# Mutating a minibinder against the sigma factor SigW

The surface this minibinder covers on SigW, an ECF RNA polymerase sigma factor from Bacteroidota, is mostly helical and has three parts. One combines hydrophobic side chains with arginines, another is a short loop flanked by polar and charged residues, and the third is a helix rich in glutamate.

Target sequence: MSRDKFHRIILPLKDKLFRLAWSIVRDSAEAEDIVQDMFVKLWSKIDEWDNIENLEAYCFRATKNLALDRMESLEIRKTENISPELESSTFTDRVTPFNKLEETERYTLLYNCIDQLPEKQKMVFQLREIEGMSYREIADTLQMSEEMVKVSLFRARGRLKKQLSGRRE

Starting binder: MSRELYLEEIEESLEEVYRKLKRFVDRGRRPTPRHLEHLRNTYRSDIAEFQPLRGSGSDPELNRRIERIIREIAELFRRFQ

Modelled complex:
Amino acid sequence: MSRDKFHRIILPLKDKLFRLAWSIVRDSAEAEDIVQDMFVKLWSKIDEWDNIENLEAYCFRATKNLALDRMESLEIRKTENISPELESSTFTDRVTPFNKLEETERYTLLYNCIDQLPEKQKMVFQLREIEGMSYREIADTLQMSEEMVKVSLFRARGRLKKQLSGRRE
Amino acid sequence: MSRELYLEEIEESLEEVYRKLKRFVDRGRRPTPRHLEHLRNTYRSDIAEFQPLRGSGSDPELNRRIERIIREIAELFRRFQ
């Protein structure tokens, strides 16, 4: 039963969980580790799975929380070990979870603008515009009201529009 | 869209800026120049969106909280000048 739930519900989410983790830490190796850590934590709670109302939303929340904790640790380590820009830039900038298209420069600009959003606005935008989740699904995942999801998305879109318009000259 | 919900989102955004800056200050660390610039831009954007709404709305306590966090963030930024 629990192993069937894992294969049916959890494994199909792996790529989406990876993209969420990557959007927070901007490092593919760290994002892979985060998703693996999430699976380990979820598996340790196997006896509680039937008590989790929305297992999918739980996985996204767990992945988000692990990624935020990891991102905080990475930011502190960067300030302790101020590396040459080349080394840090090489690892982070070379690997992305998204398709490489002829429009790579435009995608790079967009993701840099998304990265500047406040954390909640960024997550709402990612889940809505990249992953295609409904407002209700996002609300369940982020533990917010649907009204607040709409407000956060409105502000995210407005800020991105302003940033992208300012660069079109 | 509810004005109070919009103001609450501004408050949450400012609280995130405060929390991130406070973490560096408490650990005696300095954000990278790029990270510091991103935090400043978020802060300025939130103030620009809040400015036309100052002193308005039905929740004066929410306005006071936003005013307070703006001042507290300004204090933290001075640590990195």

All structures and effects described here come from a structure prediction model rather than from measurement, and real binding may differ.

The binder's first helix runs from target V151, F154 and R155, past the loop at P118, to the acidic helix bearing E72 and E80. Its second helix meets target Q116, R155 and R159. Mutations are always in the binder, and each variant is built from and compared with the best design so far, the incumbent.

Variant 1. S13L enlarges a serine that rests against target P118, and F24G removes a ring that grazes target T79. Computed binding goes down sharply, and the model cannot place the binder reliably. Leucine may be too bulky here, or glycine may destabilize the first helix, but the two effects cannot be separated. The starting design remains the incumbent.

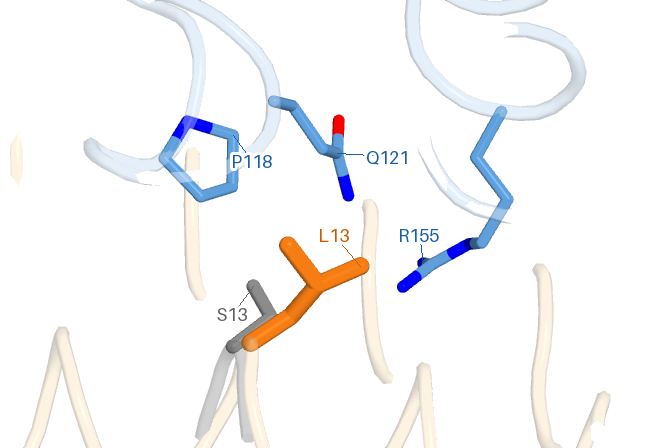
S13L is overlaid on the earlier pose near target P118, Q121 and R155, with the old side chain gray, the new one orange and target residues blue. These views use one predicted model apiece and draw its polar contacts as dashes; the discussion ignores those that don't recur across predictions.

Variant 2. Y6V shrinks a tyrosine lying against target F154 and R155, while R23N replaces an arginine salt-bridged to target E72. The calculation disfavors the pair. Valine only brushes target V151 and R155, and asparagine hardly reaches E72. Both side chains are probably too short to maintain the old contacts, and neither is kept.

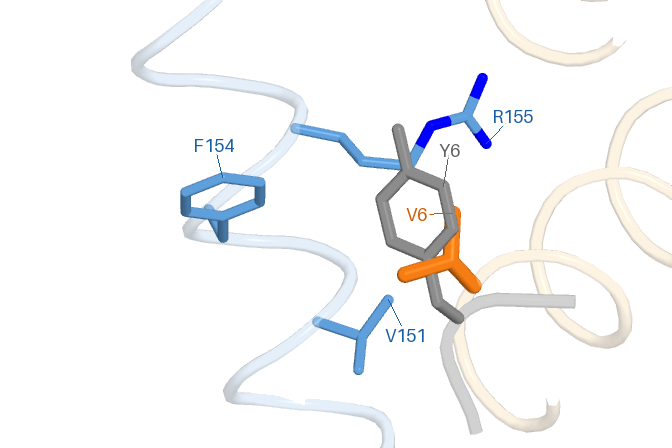
Y6V is shown with target V151, F154 and R155.

Variant 3. E8M changes a glutamate in marginal contact with target M148. E16R reverses the charge of one that sits against target P118 and E119 and hydrogen-bonds to the E119 backbone. This is a far poorer predicted binder, with no dependable pose, and it is dropped. Arginine might seem a natural partner for target E119, but it cannot accept a backbone hydrogen bond through its side chain as glutamate can, which may be part of the cost.

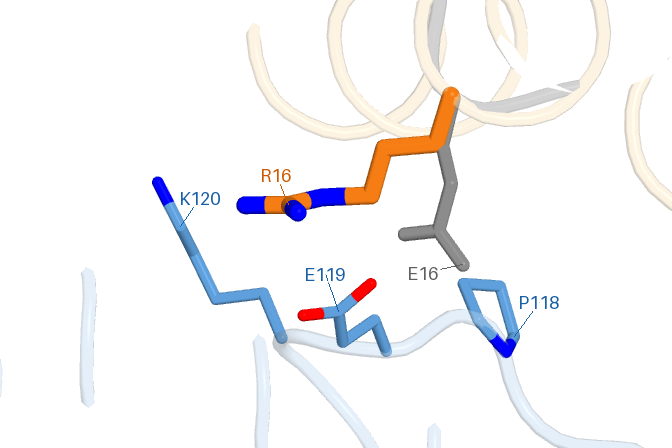
E16R is overlaid on the earlier pose beside target P118, E119 and K120.

Variant 4. E12G removes a first-helix glutamate paired with target K120, and R30Y replaces a loop arginine that skims target T79. Computed binding goes up, making this the incumbent. G12 has no lasting target contact and Y30 stays marginal, although binder R34 gains a salt bridge to target D115. The contacts do not clearly explain the gain.

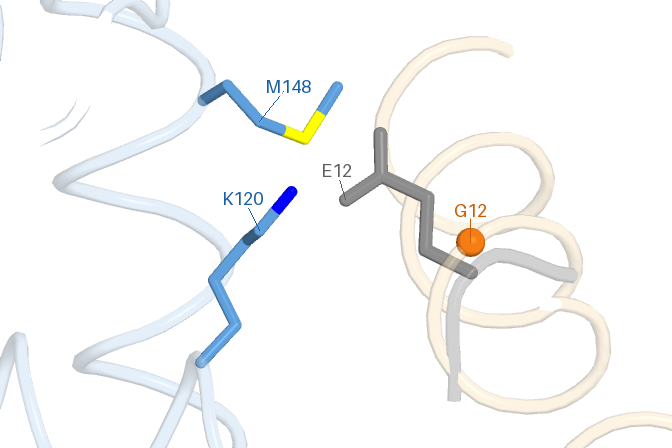
E12G is shown with target K120 and M148.

Variant 5. L5E puts a charge in place of a leucine that leans on target E147, early in the first helix. The mutation is predicted to be very harmful and is not kept. E5 makes no steady contact, and binder E9 no longer lies against target R155. Repulsion from target E147 may contribute, though such a penalty could depend on the neighboring binder residues.

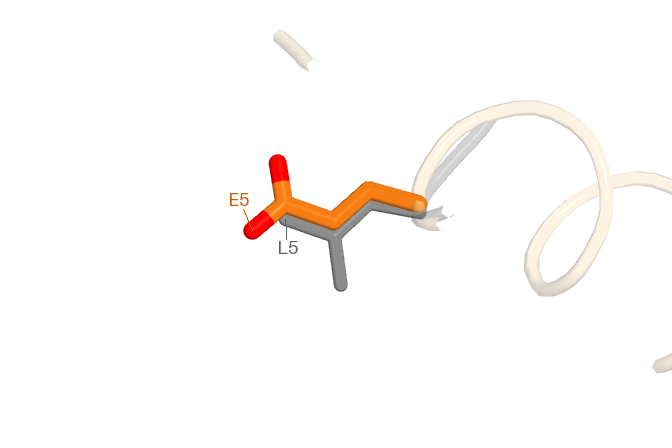
L5E is shown with the old binder overlaid on the new pose and no target residue near enough to draw.

Variant 6. H38K replaces a second-helix histidine that touches target Q116. The change is computed to be favorable and joins the incumbent. Lysine keeps that contact and adds a hydrogen bond to the backbone of target D115, despite approaching the like charge of target K122. A long, flexible donor probably reaches the backbone carbonyl more easily than histidine does.

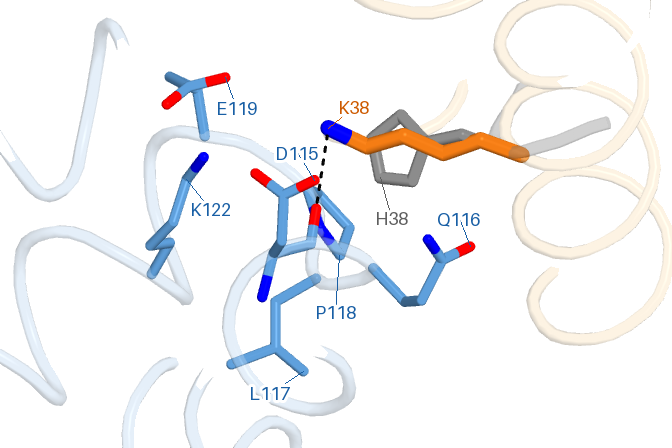
H38K is shown with target D115 through E119 and K122.

Variant 7. M1D alters the terminal residue resting on target V151 and F154, and E16S shortens the glutamate at the target's P118 loop. H35D replaces a histidine against target E75, while E72R changes a residue in the binder's third helix with no regular target contact. Together they are computed to be unfavorable and are discarded. D1 and S16 lose their contacts, R72 makes none, and D35 pairs with target K78 but lies near the negative E75. The lost contacts or that repulsion could account for the decline.

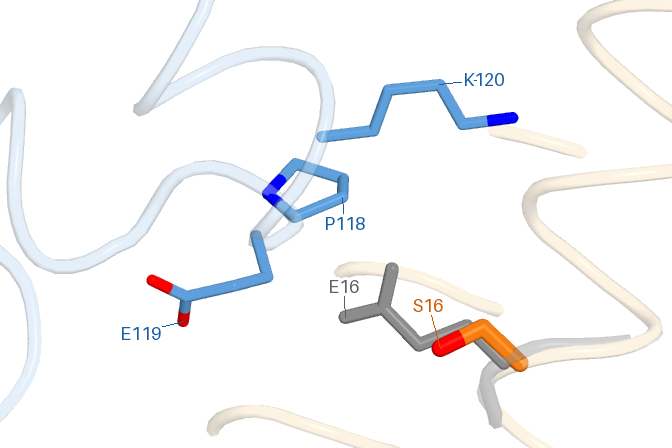
E16S is shown with target P118, E119 and K120.

Variant 8. P31Y replaces a loop proline at the edge of target T79, and S45Q lengthens a second-helix serine that just reaches target R159. The result is a poorer predicted binder, so the incumbent stands. Q45 settles against R159, but Y31 finds no partner, and binder F24, R29 and H35 lose interactions with the acidic helix. The proline may have held the loop in a shape that positioned these neighbors.

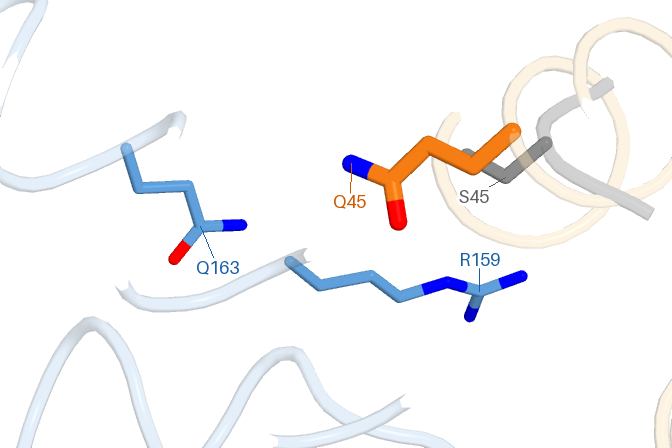
S45Q is shown with target R159 and Q163.

Variant 9. H35L replaces the histidine against target E75, and K38Q neutralizes the lysine bonded to the backbone of target D115. Computed binding is essentially unchanged, and the incumbent stays. Leucine still touches E75, while glutamine preserves both the backbone bond and the contact with target Q116. This suggests that hydrogen bonding matters more than charge at binder position 38.

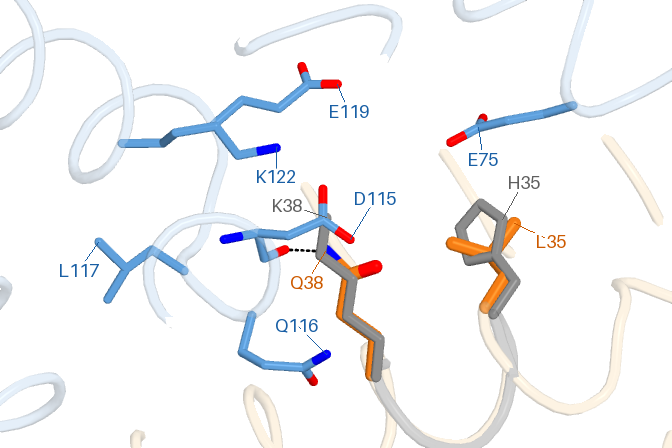
K38Q and H35L are shown with target residues including E75, D115 and Q116.

Variant 10. In the binder's loop, R29L removes an arginine salt-bridged to target E80, and Y30R reverts the tyrosine that skims target T79. The pair is predicted to be harmless but brings no gain and is not adopted. L29 lies against target I76 and E80, and R30 remains peripheral. New nonpolar contact may offset the missing salt bridge.

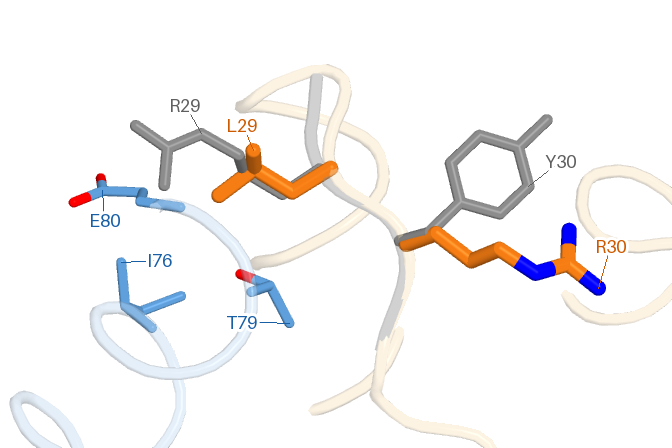
R29L and Y30R are shown with target I76, T79 and E80.

Variant 11. E9Q neutralizes a glutamate that forms a salt bridge with target R155 and hydrogen bonds with Q121 and S152. With it come F24I, at a ring against target I76 and T79, R29H, at the partner of target E80, and S45Y, beside target R159. Computed binding goes down, and the set is dropped. Q9 stays in place without the salt bridge, I24 loses contact, and H29 touches T79 instead of E80. These losses apparently outweigh a new hydrogen bond from Y45 to the backbone of target R159.

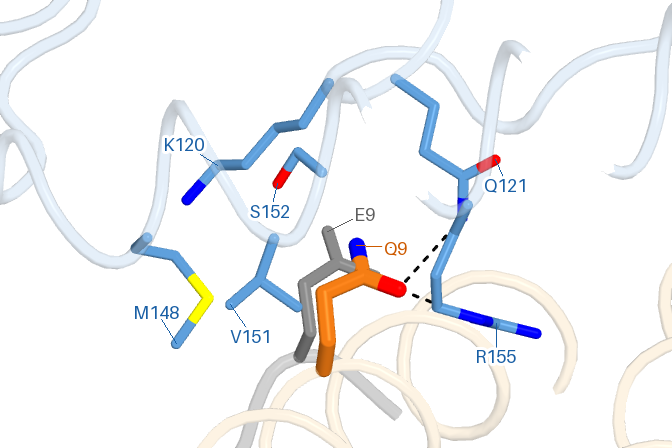
E9Q is shown with target K120, Q121, M148, V151, S152 and R155.

Variant 12. H35L again replaces the histidine against target E75, now alongside T42R, at a second-helix threonine only lightly touching target Q116, P118 and R159. The calculation favors this variant, which becomes the incumbent. L35 keeps the E75 contact. R42 hydrogen-bonds to the backbone of target D115, Q116 and L117 and forms a salt bridge with E119, while binder K38 gives up its own backbone bond. Arginine suits a cluster of exposed carbonyls, making this network a plausible explanation, although T42R is not tested alone.

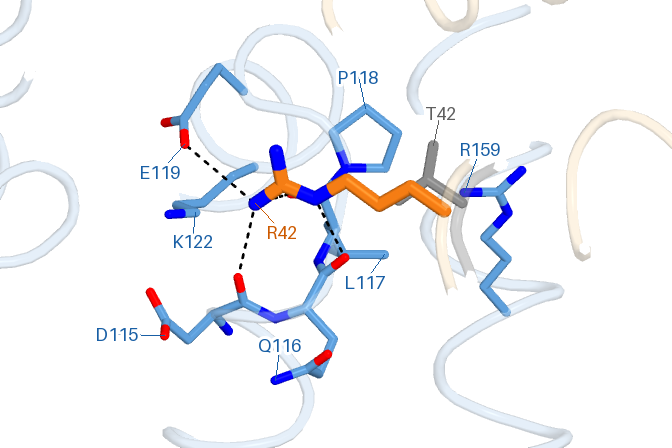
T42R is shown with target D115 through E119, K122 and R159.

Variant 13. Along the first helix, L5E replaces the leucine on target E147 and M148, and E9D shortens the acid paired with target R155. S13T adds a methyl group beside target P118, and R23M replaces the arginine against target E72. The combination is predicted to be helpful, and all four mutations enter the incumbent. D9 bridges to both target K120 and R155, T13 adds a hydrogen bond to R155, and M23 spans target E72 and I76. E5 now retains the leucine's contacts. Since L5E alone was strongly disfavored by the calculation, its effect seems to depend on its surroundings, and no single mutation can be credited here.

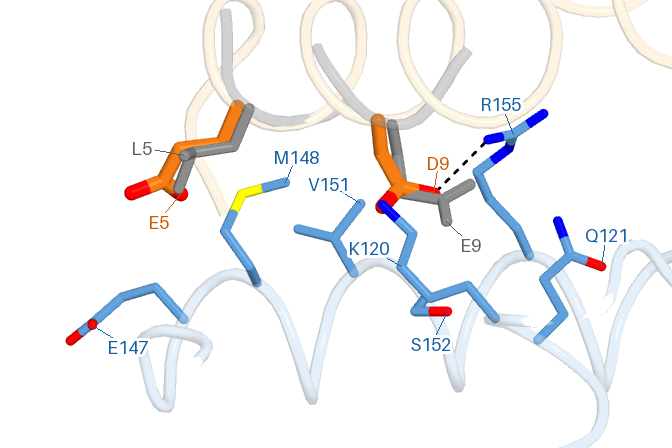
E9D and L5E are shown with target residues including K120, E147, M148 and R155.

Variant 14. Y6V removes the ring on target F154 and R155, and E16K reverses the charge of the glutamate bonded to the backbone of target E119 and K120. F24I replaces the ring on target E75, I76 and T79, and L35H restores histidine beside E75. Computed binding falls steeply, and the variant is set aside with no trustworthy pose to inspect. Binder positions 6, 16 and 24 all figure in earlier losses, so any of them may contribute.

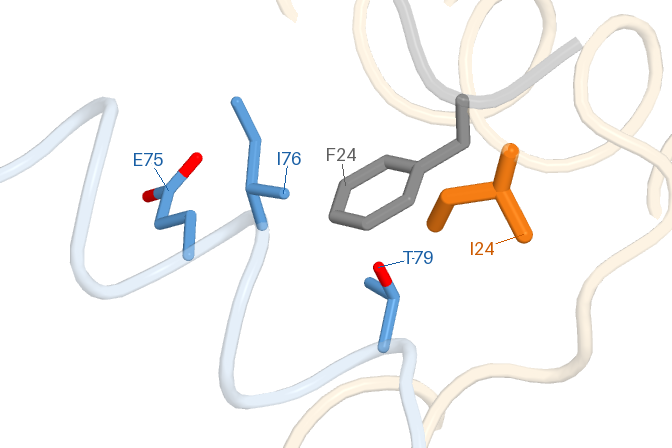
F24I is shown with target E75, I76 and T79.

Variant 15. K20R changes a first-helix lysine paired with target E75, and E49I removes a second-helix glutamate paired with target R155 and R159. The calculation strongly disfavors the variant, leaving the incumbent in place. R20 forms salt bridges with target E75 and E119, but I49 scarcely meets R155, and the contacts of binder D9 rearrange. Losing an acid beside two target arginines is a likely cost, though K20R may share the responsibility.

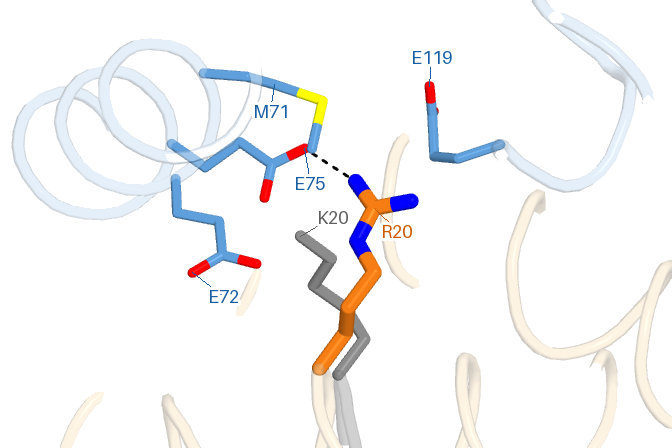
K20R is shown with target M71, E72, E75 and E119.

Variant 16. T32F enlarges a loop threonine touching target K78, and R34Y replaces a second-helix arginine that now has no steady partner. Computed binding stays about level, so neither is carried forward. F32 reaches target E75 as well as K78, and Y34 hydrogen-bonds to target D115 and Q116, while binder R29 loses some contact with target E80. Added contacts do not necessarily improve a prediction.

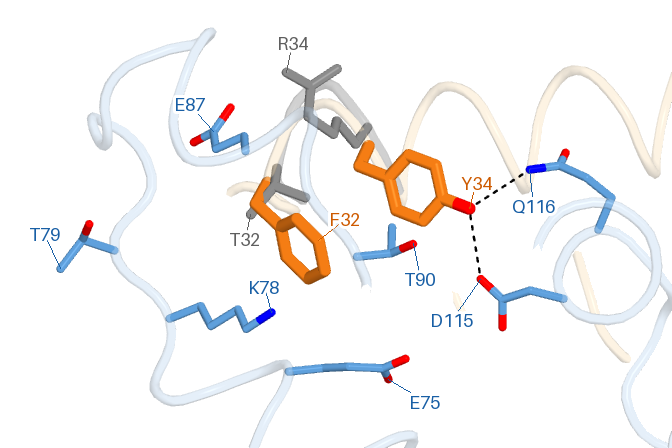
T32F and R34Y are shown with target residues including E75, K78, D115 and Q116.

Variant 17. S45R replaces the serine now resting on target R159, and E49L replaces the glutamate bridging target R155 and R159. The pair is computed to be highly unfavorable and is rejected, with no reliable placement of the binder. Adding a positive charge while removing a negative one probably makes the second helix a poor match for these arginines, consistent with variant 15.

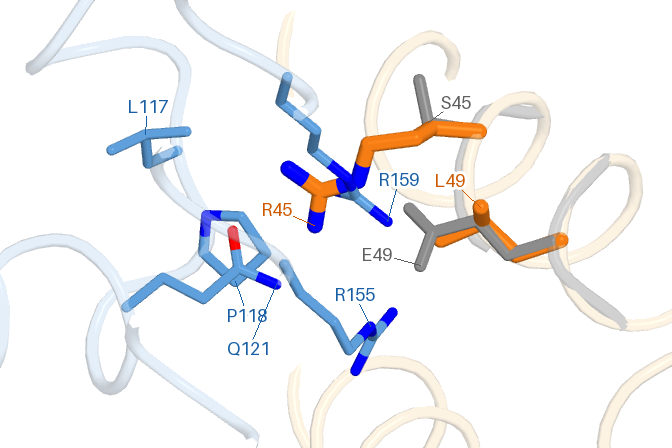
S45R and E49L are overlaid on the earlier pose near target L117, P118, Q121, R155 and R159.

The best design overall is variant 13, which carries L5E, E9D, E12G, S13T, R23M, R30Y, H35L, H38K and T42R. It is a far better predicted binder than the starting design, and its interface is modelled with confidence.

Final binder: MSREEYLEDIEGTLEEVYRKLKMFVDRGRYPTPRLLEKLRNRYRSDIAEFQPLRGSGSDPELNRRIERIIREIAELFRRFQ

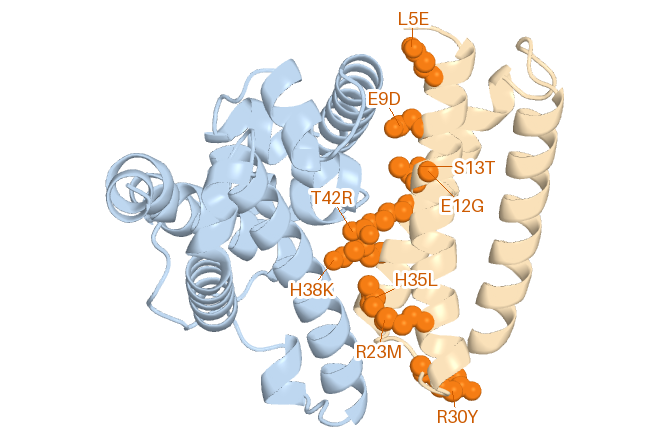
The final complex has the target in pale blue and the binder in pale orange, with side chains that differ from the start as orange spheres.

Around target R155 and R159, the predictions favor acidic side chains: binder D9, D46 and E49 all form salt bridges there, and D9 also reaches target K120. Binder M1 and the aromatic Y6 cover the adjacent hydrophobic surface of target V151 and F154.

At the target's P118 loop, they favor side chains that hydrogen-bond to the backbone, with binder E16 as an acceptor and R42 as a donor. A long polar residue such as lysine or glutamine suits binder position 38, and a small hydroxyl-bearing one suits position 13. Along the acidic helix, the favored design mixes nonpolar contact from binder M23, F24 and L35 with salt bridges from K20 and R29. Binder positions 29, 30, 32 and 34 appear relatively tolerant.

The predictions argue against a hydrophobic residue at binder position 49, against replacing E16, and against losing the rings at 6 and 24. Each warning recurs, though always in variants with other mutations. More tentatively, they favor keeping the charge at position 9 and the proline at 31, and making position 5 acidic only together with the other changes in the final design.